The target is glutaredoxin.

Target sequence: MFRIYGKEGCGSCQKLIMVMELLGKEYDYLILGDDFTEDEFEEKFPNKTLLPQVEYDGKYIGNGNETVQYLKEHRIF

Starting nanobody, numbered sequentially along the chain: QVQLQESGGGLVQAGGSLKLSCTASGLTPSMPVQGWFRQIARKKREFVASIEVSTGKTNYLDSVKGRFIISRDDAKNTLYLQMNSLKPEDTAVYYCAALRFVRRGGHSRLSIYWGQGTQVTVSS

In silico complex, binder last:
């Protein structure tokens, strides 16, 4: 299960969601202000300033670009 | 560069059918996953269906499953969406989409190529 931490108006976040949907991958999309706070984000992802930030089964895998690389490396398709 | 062109949209009565086509042209690099998105007025673009080219494996939005059928004609390099039992809520601009690997400095990245869209209007 992918968990995607993003915000409204985030182009990189929307691109990643569309990639997940095209690949048929399950994901949760969490929105800053609605689902988590800036303080919660900083606590969970210290020193990370980019969105999105992504976990797979609770394990941090990276930002949007790093997640795309993760999908390729694990031969998800 | 890859260009995607949709066709087959139009006006149809509720309960009717339409078949959308998407033809790729130009230099056509490997595009292992292709699909359809739609944009309903005042909403974000939403996923409709996808197909993995090598296996034929499909995925569908739950609300269209059983009514819409995605398919490909590899010889014509054409993607299709057969839309049956259409409802007014299916009214949207439908976009063809393809995932592509793009090489940049020895790295591969995923990009989405988009068509320009075709309007589907379902009247009650």
């Amino acid at each position: 299960m992918f968990r995607i931490y993003g915000k409204e108006g985030c182009g990189s976040c929307q691109k990643l969601i569309m990639v997940m949907e095209l690949l048929g991958k399950e994901y949760d999309y969490l929105i800053l202000g609605d689902d988590f706070t800036e303080d919660e984000f900083e606590e969970k992802f210290p020193n990370k300033t980019l969105l999105p930030q992504v976990e797979y089964d609770g394990k941090y895998i990276g930002n949007g670009n790093e997640t795309v690389q993760y999908l390729k490396e694990h031969r998800i398709f | 560069q890859v260009q995607l062109q949709e066709s087959g949209g139009g006006l149809v009565q509720a309960g009717g059918s339409l078949k959308l086509s998407c033809t790729a042209s130009g230099l056509t690099p490997s595009m292992p996953v292709q699909g359809w998105f739609r944009q309903i007025a005042r909403k974000k673009r939403e996923f409709v269906a996808s197909i993995e080219v090598s296996t034929g494996k499909t995925n569908y939005l739950d609300s269209v499953k059983g009514r819409f059928i995605i398919s490909r004609d590899d010889a014509k390099n054409t993607l299709y969406l057969q839309m049956n039992s259409l409802k007014p809520e299916d009214t949207a601009v439908y976009y063809c989409a393809a995932l592509r690997f793009v090489r940049r400095g020895g790295h591969s990245r995923l990009s989405i190529y988009w068509g320009q869209g075709t309007q589907v209007t379902v009247s009650s």

Every structure and binding outcome here is a computed prediction, and none is an experimental measurement.

Problem: In the binder's CDR3, Leu99 rests on the target's Leu22 and Leu23, and Phe101 on its Lys72 and Phe77. What follows from Leu99Val with Phe101Tyr?

Solution: The mutant is predicted to bind more weakly, with no reliable placement on the target. Valine may fall short of the leucines, or tyrosine's hydroxyl may suit its surroundings poorly. The starting design remains the parent sequence, the one each mutant is built from and compared with until another improves on it.

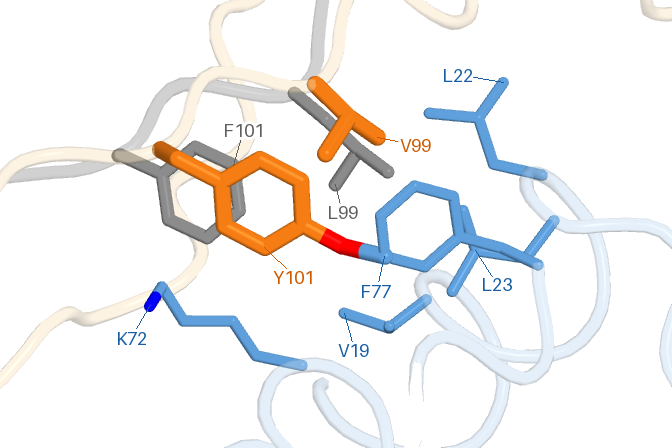
Leu99Val and Phe101Tyr beside target Leu22, Leu23, Lys72 and Phe77, with old side chains gray, new ones orange and target residues blue. Here and below, any dashes link polar atoms that lie close in one sampled model; the discussion ignores those that don't recur across predictions.

Problem: Ser50 in CDR2 touches the target's Leu22 and hydrogen bonds to its backbone. How does Ser50Tyr fare?

Solution: Predicted binding is much weaker, and the pose is uncertain. Tyrosine keeps a hydroxyl, but on a ring probably too long for so close an approach.

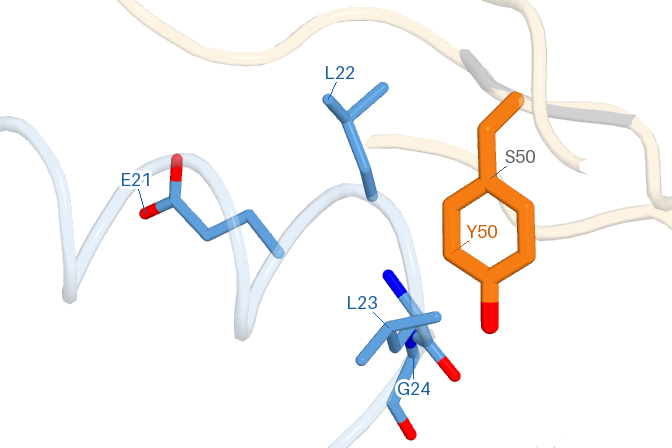
Ser50Tyr, overlaid on the parent pose, near target Glu21 and Leu22.

Problem: Ile112 in CDR3 lies against the target's helical residues Met18, Val19 and Leu22. What does Ile112Asn do?

Solution: It is expected to hurt badly, leaving no dependable pose. An amide here would likely give up water without finding hydrogen-bond partners among these greasy side chains.

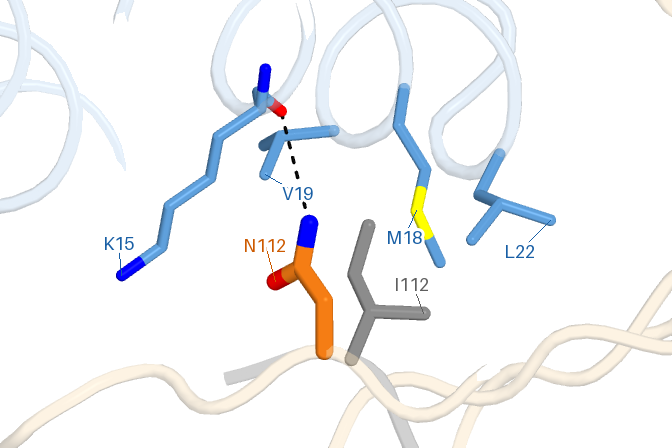
Ile112Asn near target Met18, Val19 and Leu22.

Problem: Gly35 in CDR1 only grazes the target's Leu22, while Phe101 meets its Lys72 and Phe77. What about Gly35Asp with Phe101Leu?

Solution: The pair is computed to be strongly unfavorable, and the complex is poorly defined. Burying a charge beside the target's leucine could be costly, though this mutant cannot separate the two mutations.

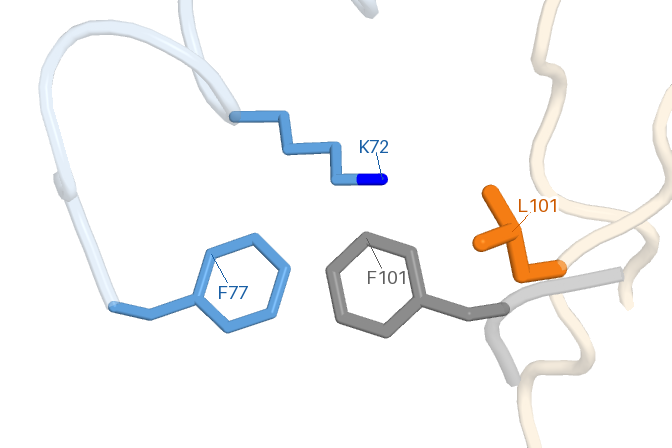
Phe101Leu, overlaid on the parent pose, near target Lys72 and Phe77.

Problem: Glu52 in CDR2 makes scant contact with the target's Phe77. What happens with Glu52Phe?

Solution: This mutant is predicted to bind more tightly and becomes the parent sequence. The new ring lies against the target's Leu23 and Phe77, and binder Asn59 gains contact with target Gly24. A hydrophobic ring presumably suits this nonpolar patch better than a carboxylate.

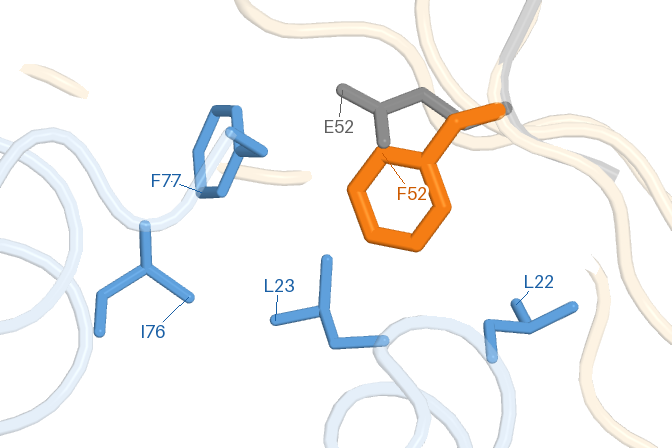
Glu52Phe near target Leu23 and Phe77.

Problem: Leu99 touches the target's Leu22 and Leu23, and Arg103 in CDR3 sits near the like charge of its Lys72. Do Leu99Met and Arg103Ala change anything?

Solution: Predicted binding is about the same, so neither is kept. Met99 retains both leucine contacts and adds target Val19, while Ala103 makes no lasting contact. The extra packing and the removal of a likely repulsion bring no apparent net gain.

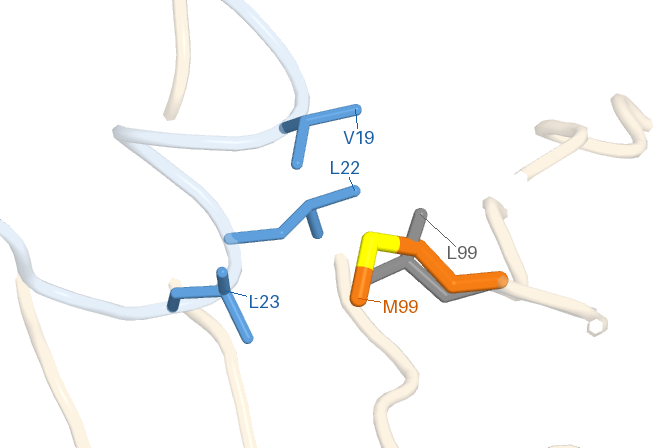
Leu99Met near target Val19, Leu22 and Leu23.

Problem: In CDR1, Pro32 leans on the target's Phe77 and Gly35 skims its Leu22. What comes of Pro32Leu with Gly35Trp?

Solution: Together they are expected to hurt severely, and no clear binding mode emerges. Losing proline may loosen the loop, or tryptophan may crowd the interface.

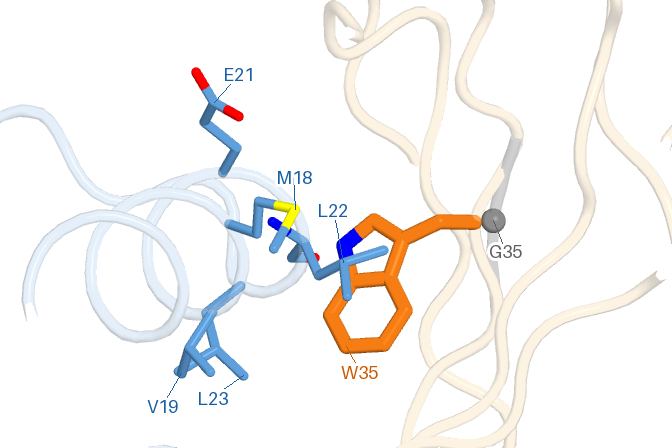
Gly35Trp, overlaid on the parent pose, near target Met18 and Leu22.

Problem: With Gly35 just reaching the target's Leu22 and Phe101 against its Lys72 and Phe77, how do Gly35Phe and Phe101Tyr perform?

Solution: The mutant is predicted to bind far more weakly, without a trustworthy pose. Position 35 may lack room for a ring, but Tyr101 also appeared in an earlier weakened mutant and could contribute.

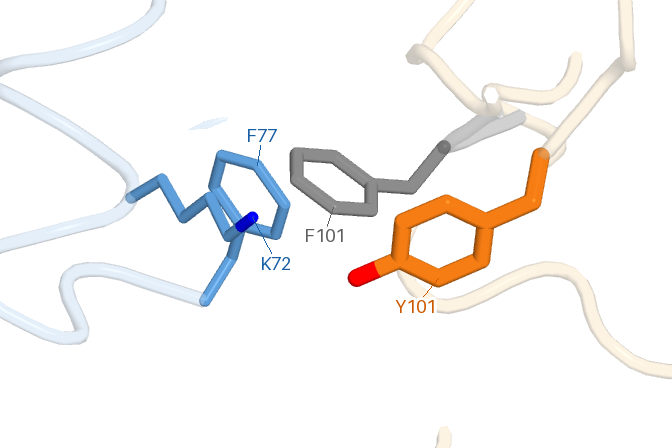
Phe101Tyr, overlaid on the parent pose, near target Lys72 and Phe77.

Problem: Ser108 in CDR3 both touches and hydrogen bonds to the target's Lys72. What is the effect of Ser108Ala?

Solution: Predicted binding is essentially unchanged, and the parent sequence stays. Alanine still touches the lysine, so the lost hydrogen bond seems to matter little, perhaps because water can replace it.

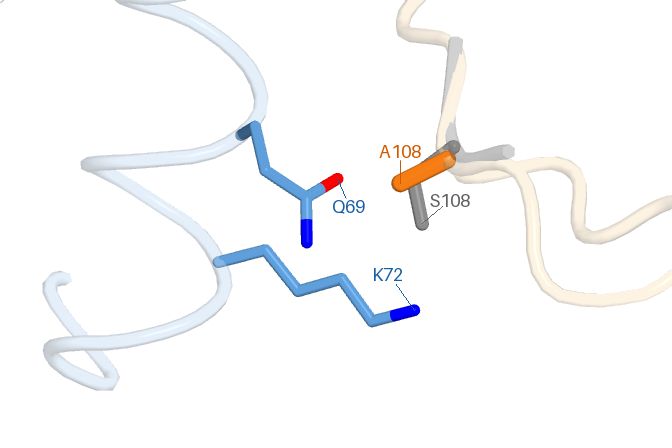
Ser108Ala near target Gln69 and Lys72.

Problem: Ser50 bonds to the backbone of the target's Leu22, and Phe52 covers its Leu23 and Phe77. Where do Ser50Gly and Phe52Lys lead?

Solution: The combination is computed to be unfavorable. Gly50 has no stable contact, and Lys52 keeps target Phe77 but loses Leu23. New hydrogen bonds to the target backbone, from Lys52 to Ile76 and from Asn59 to Glu21, apparently fail to repay those losses.

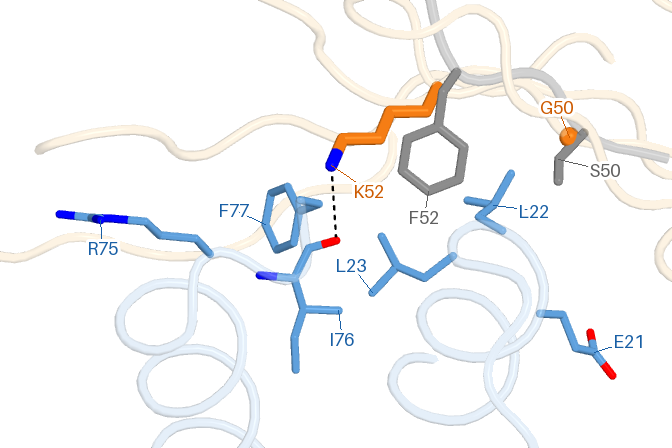
Ser50Gly and Phe52Lys near target Leu22, Leu23, Ile76 and Phe77.

Problem: Ser50 offers its hydroxyl to the backbone of the target's Leu22. How does Ser50Met compare?

Solution: Predicted binding is far weaker, with the binder's position in doubt. Methionine is flexible, but it cannot donate that hydrogen bond and probably needs too much space.

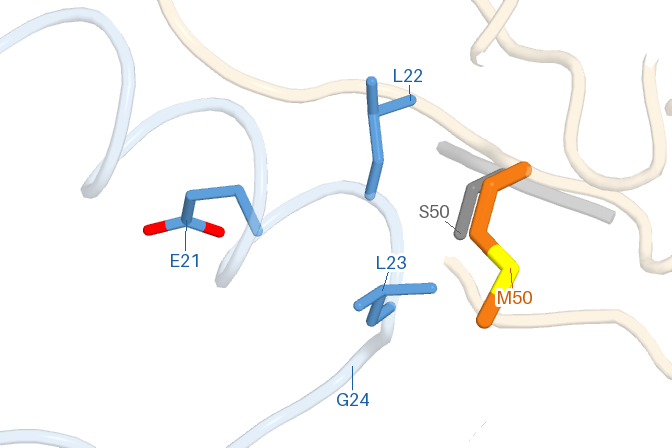
Ser50Met near target Glu21, Leu22 and Leu23.

Problem: Val33 in CDR1 contacts the target's Leu22, and Arg103 lies near its Lys72. What results from Val33Phe with Arg103Trp?

Solution: These mutations are expected to hurt greatly, and no credible pose is found. Either large ring could obstruct the fit.

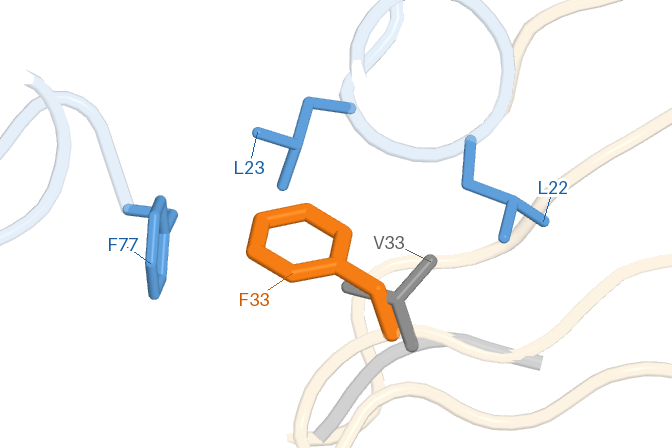
Val33Phe near target Leu22, Leu23 and Phe77.

Problem: Ser50 is small and polar, and bonds to the backbone of the target's Leu22. What about Ser50Asp?

Solution: It is computed to be highly unfavorable, and the docking is unreliable. A carboxylate cannot donate a hydrogen bond to a backbone carbonyl, and the target's nearby Glu21 may repel it.

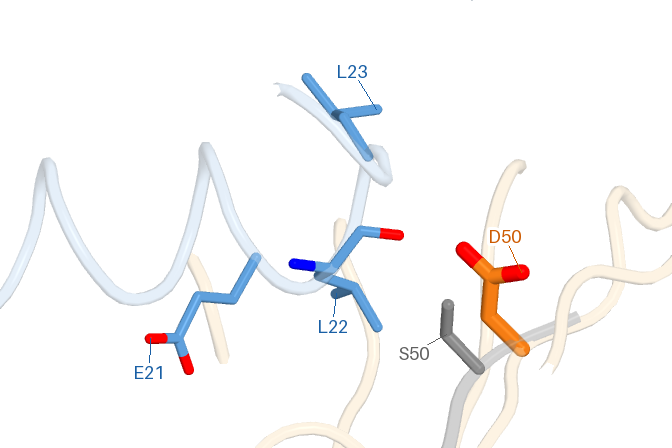
Ser50Asp near target Glu21 and Leu22.

Problem: Phe101 touches the target's Lys72 and Phe77, with Arg103 close to the same lysine. What do Phe101Leu and Arg103Val produce?

Solution: Predicted binding is stronger, and both mutations enter the parent sequence. Leu101 keeps only target Phe77, and Val103 has no consistent contact. Binder Leu99 gains target Val19, while Phe52 loses Phe77. Charge relief may contribute, but the mutant carrying Ala103 showed no gain, so the cause is unsettled. Since Leu101 is tolerated here, Asp35 becomes the likelier culprit in their earlier pairing.

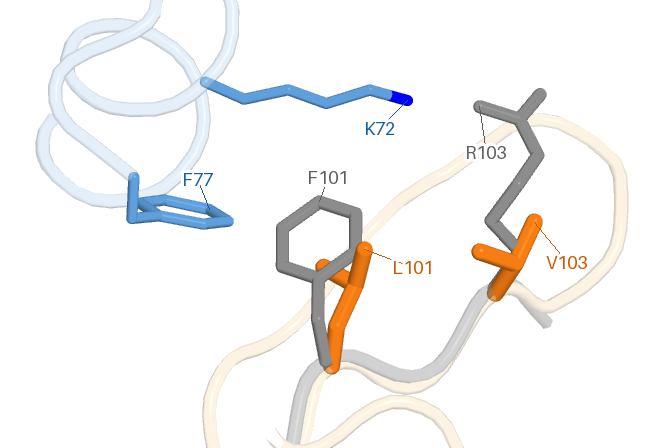
Phe101Leu and Arg103Val near target Lys72 and Phe77.

Problem: Gly35 brushes the target's Leu22, and Ser50 bonds to that residue's backbone. How do Gly35Arg and Ser50Thr fare?

Solution: The mutant is predicted to bind much more weakly and has no convincing pose. Threonine preserves a hydroxyl, making the long, charged arginine the more obvious suspect, although even an added methyl might crowd position 50.

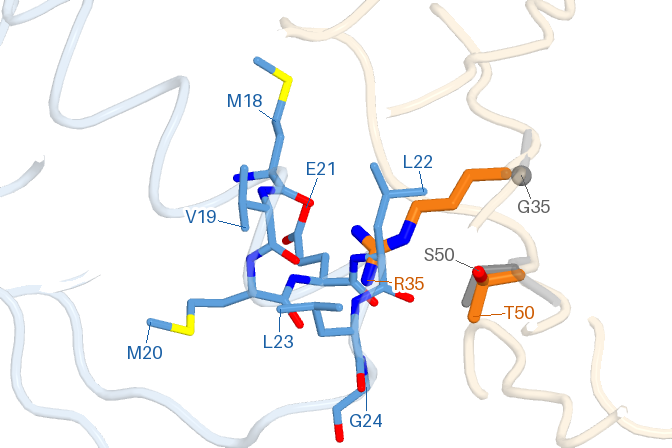
Gly35Arg and Ser50Thr, overlaid on the parent pose, near target Met18, Glu21 and Leu22.

Problem: Ser108 bonds to the target's Lys72. Leu110, also in CDR3, touches target Val68 and Phe77 and bonds through its own backbone to Lys15. What follows from Ser108Ala with Leu110Val?

Solution: The pair is expected to help and is carried forward. Val110 preserves those contacts. Ala108 touches target Gln69 and Lys72 and makes a backbone hydrogen bond to Gln69, while binder Arg109 reaches target Asn65. Ser108Ala alone was neutral in an earlier parent sequence, so the shorter valine, alone or with alanine, may let the loop settle against this helix.

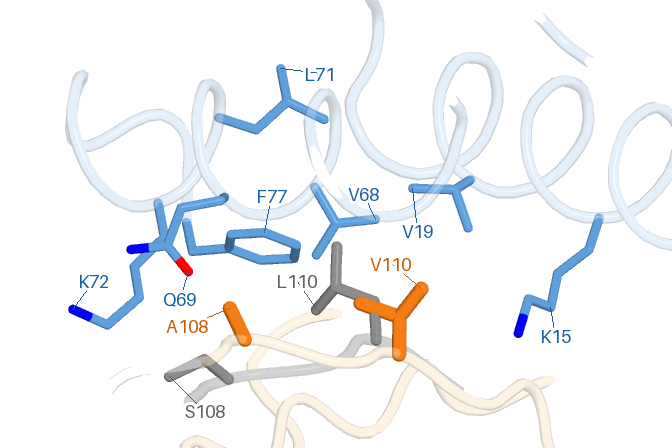
Ser108Ala and Leu110Val near target Lys15, Val68, Gln69, Lys72 and Phe77.

Problem: Gly35 hardly reaches the target's Leu22, and Val103 now rests on its Lys72. What do Gly35Trp and Val103Tyr do?

Solution: Predicted binding is much weaker, so the parent sequence stands. Trp35 contacts target Leu22 and Tyr103 meets Gln69. Binder Pro32 and Val33 gain target Phe77, and Leu101 gains Lys72. However, Val33 leaves Leu22, Ser50 loses its hydrogen bond, and framework Phe47 leaves target Glu21. The added bulk seems to shift the binder off its established contacts.

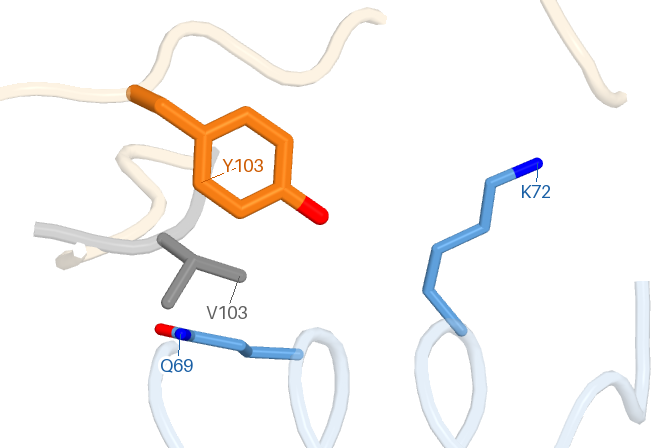
Val103Tyr near target Gln69 and Lys72, with the parent binder overlaid on the new pose.

The best design carries Glu52Phe, Phe101Leu, Arg103Val, Ser108Ala and Leu110Val. It is predicted to bind far more tightly than the starting nanobody, with a confidently modelled interface.

Final sequence: QVQLQESGGGLVQAGGSLKLSCTASGLTPSMPVQGWFRQIARKKREFVASIFVSTGKTNYLDSVKGRFIISRDDAKNTLYLQMNSLKPEDTAVYYCAALRLVVRGGHARVSIYWGQGTQVTVSS

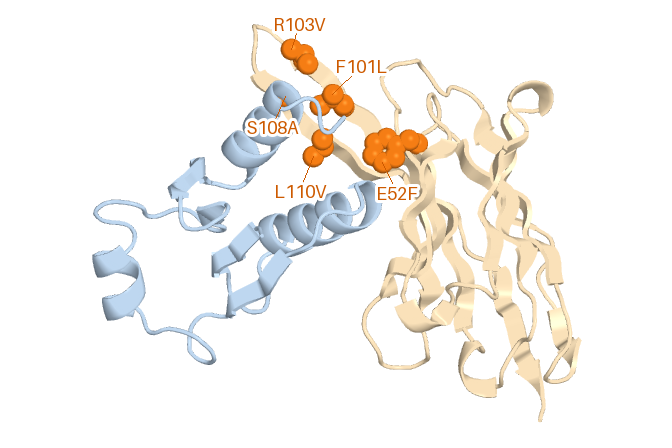
The final complex, with the target pale blue, the binder pale orange and the mutated side chains as orange spheres.

The predictions favor hydrophobic cover for the target's Met18, Val19, Leu22 and Leu23. The binder supplies it through Val33, Phe52, Leu99 and Ile112, together with framework Phe37, Phe47 and Trp114. Toward the target's Val68, Gln69, Lys72 and Phe77, they favor modest nonpolar side chains, namely Leu101, Val103, Ala108 and Val110, with the backbones of the last two bonding to target Gln69 and Lys15.

They also favor keeping binder Ser50, small and able to bond to the target backbone, and Gly35, although that glycine was only ever replaced alongside another mutation. The changes to avoid, by these predictions, are a polar residue at 112, bulk or charge at 35 and 50, and probably large rings at 33 or 103.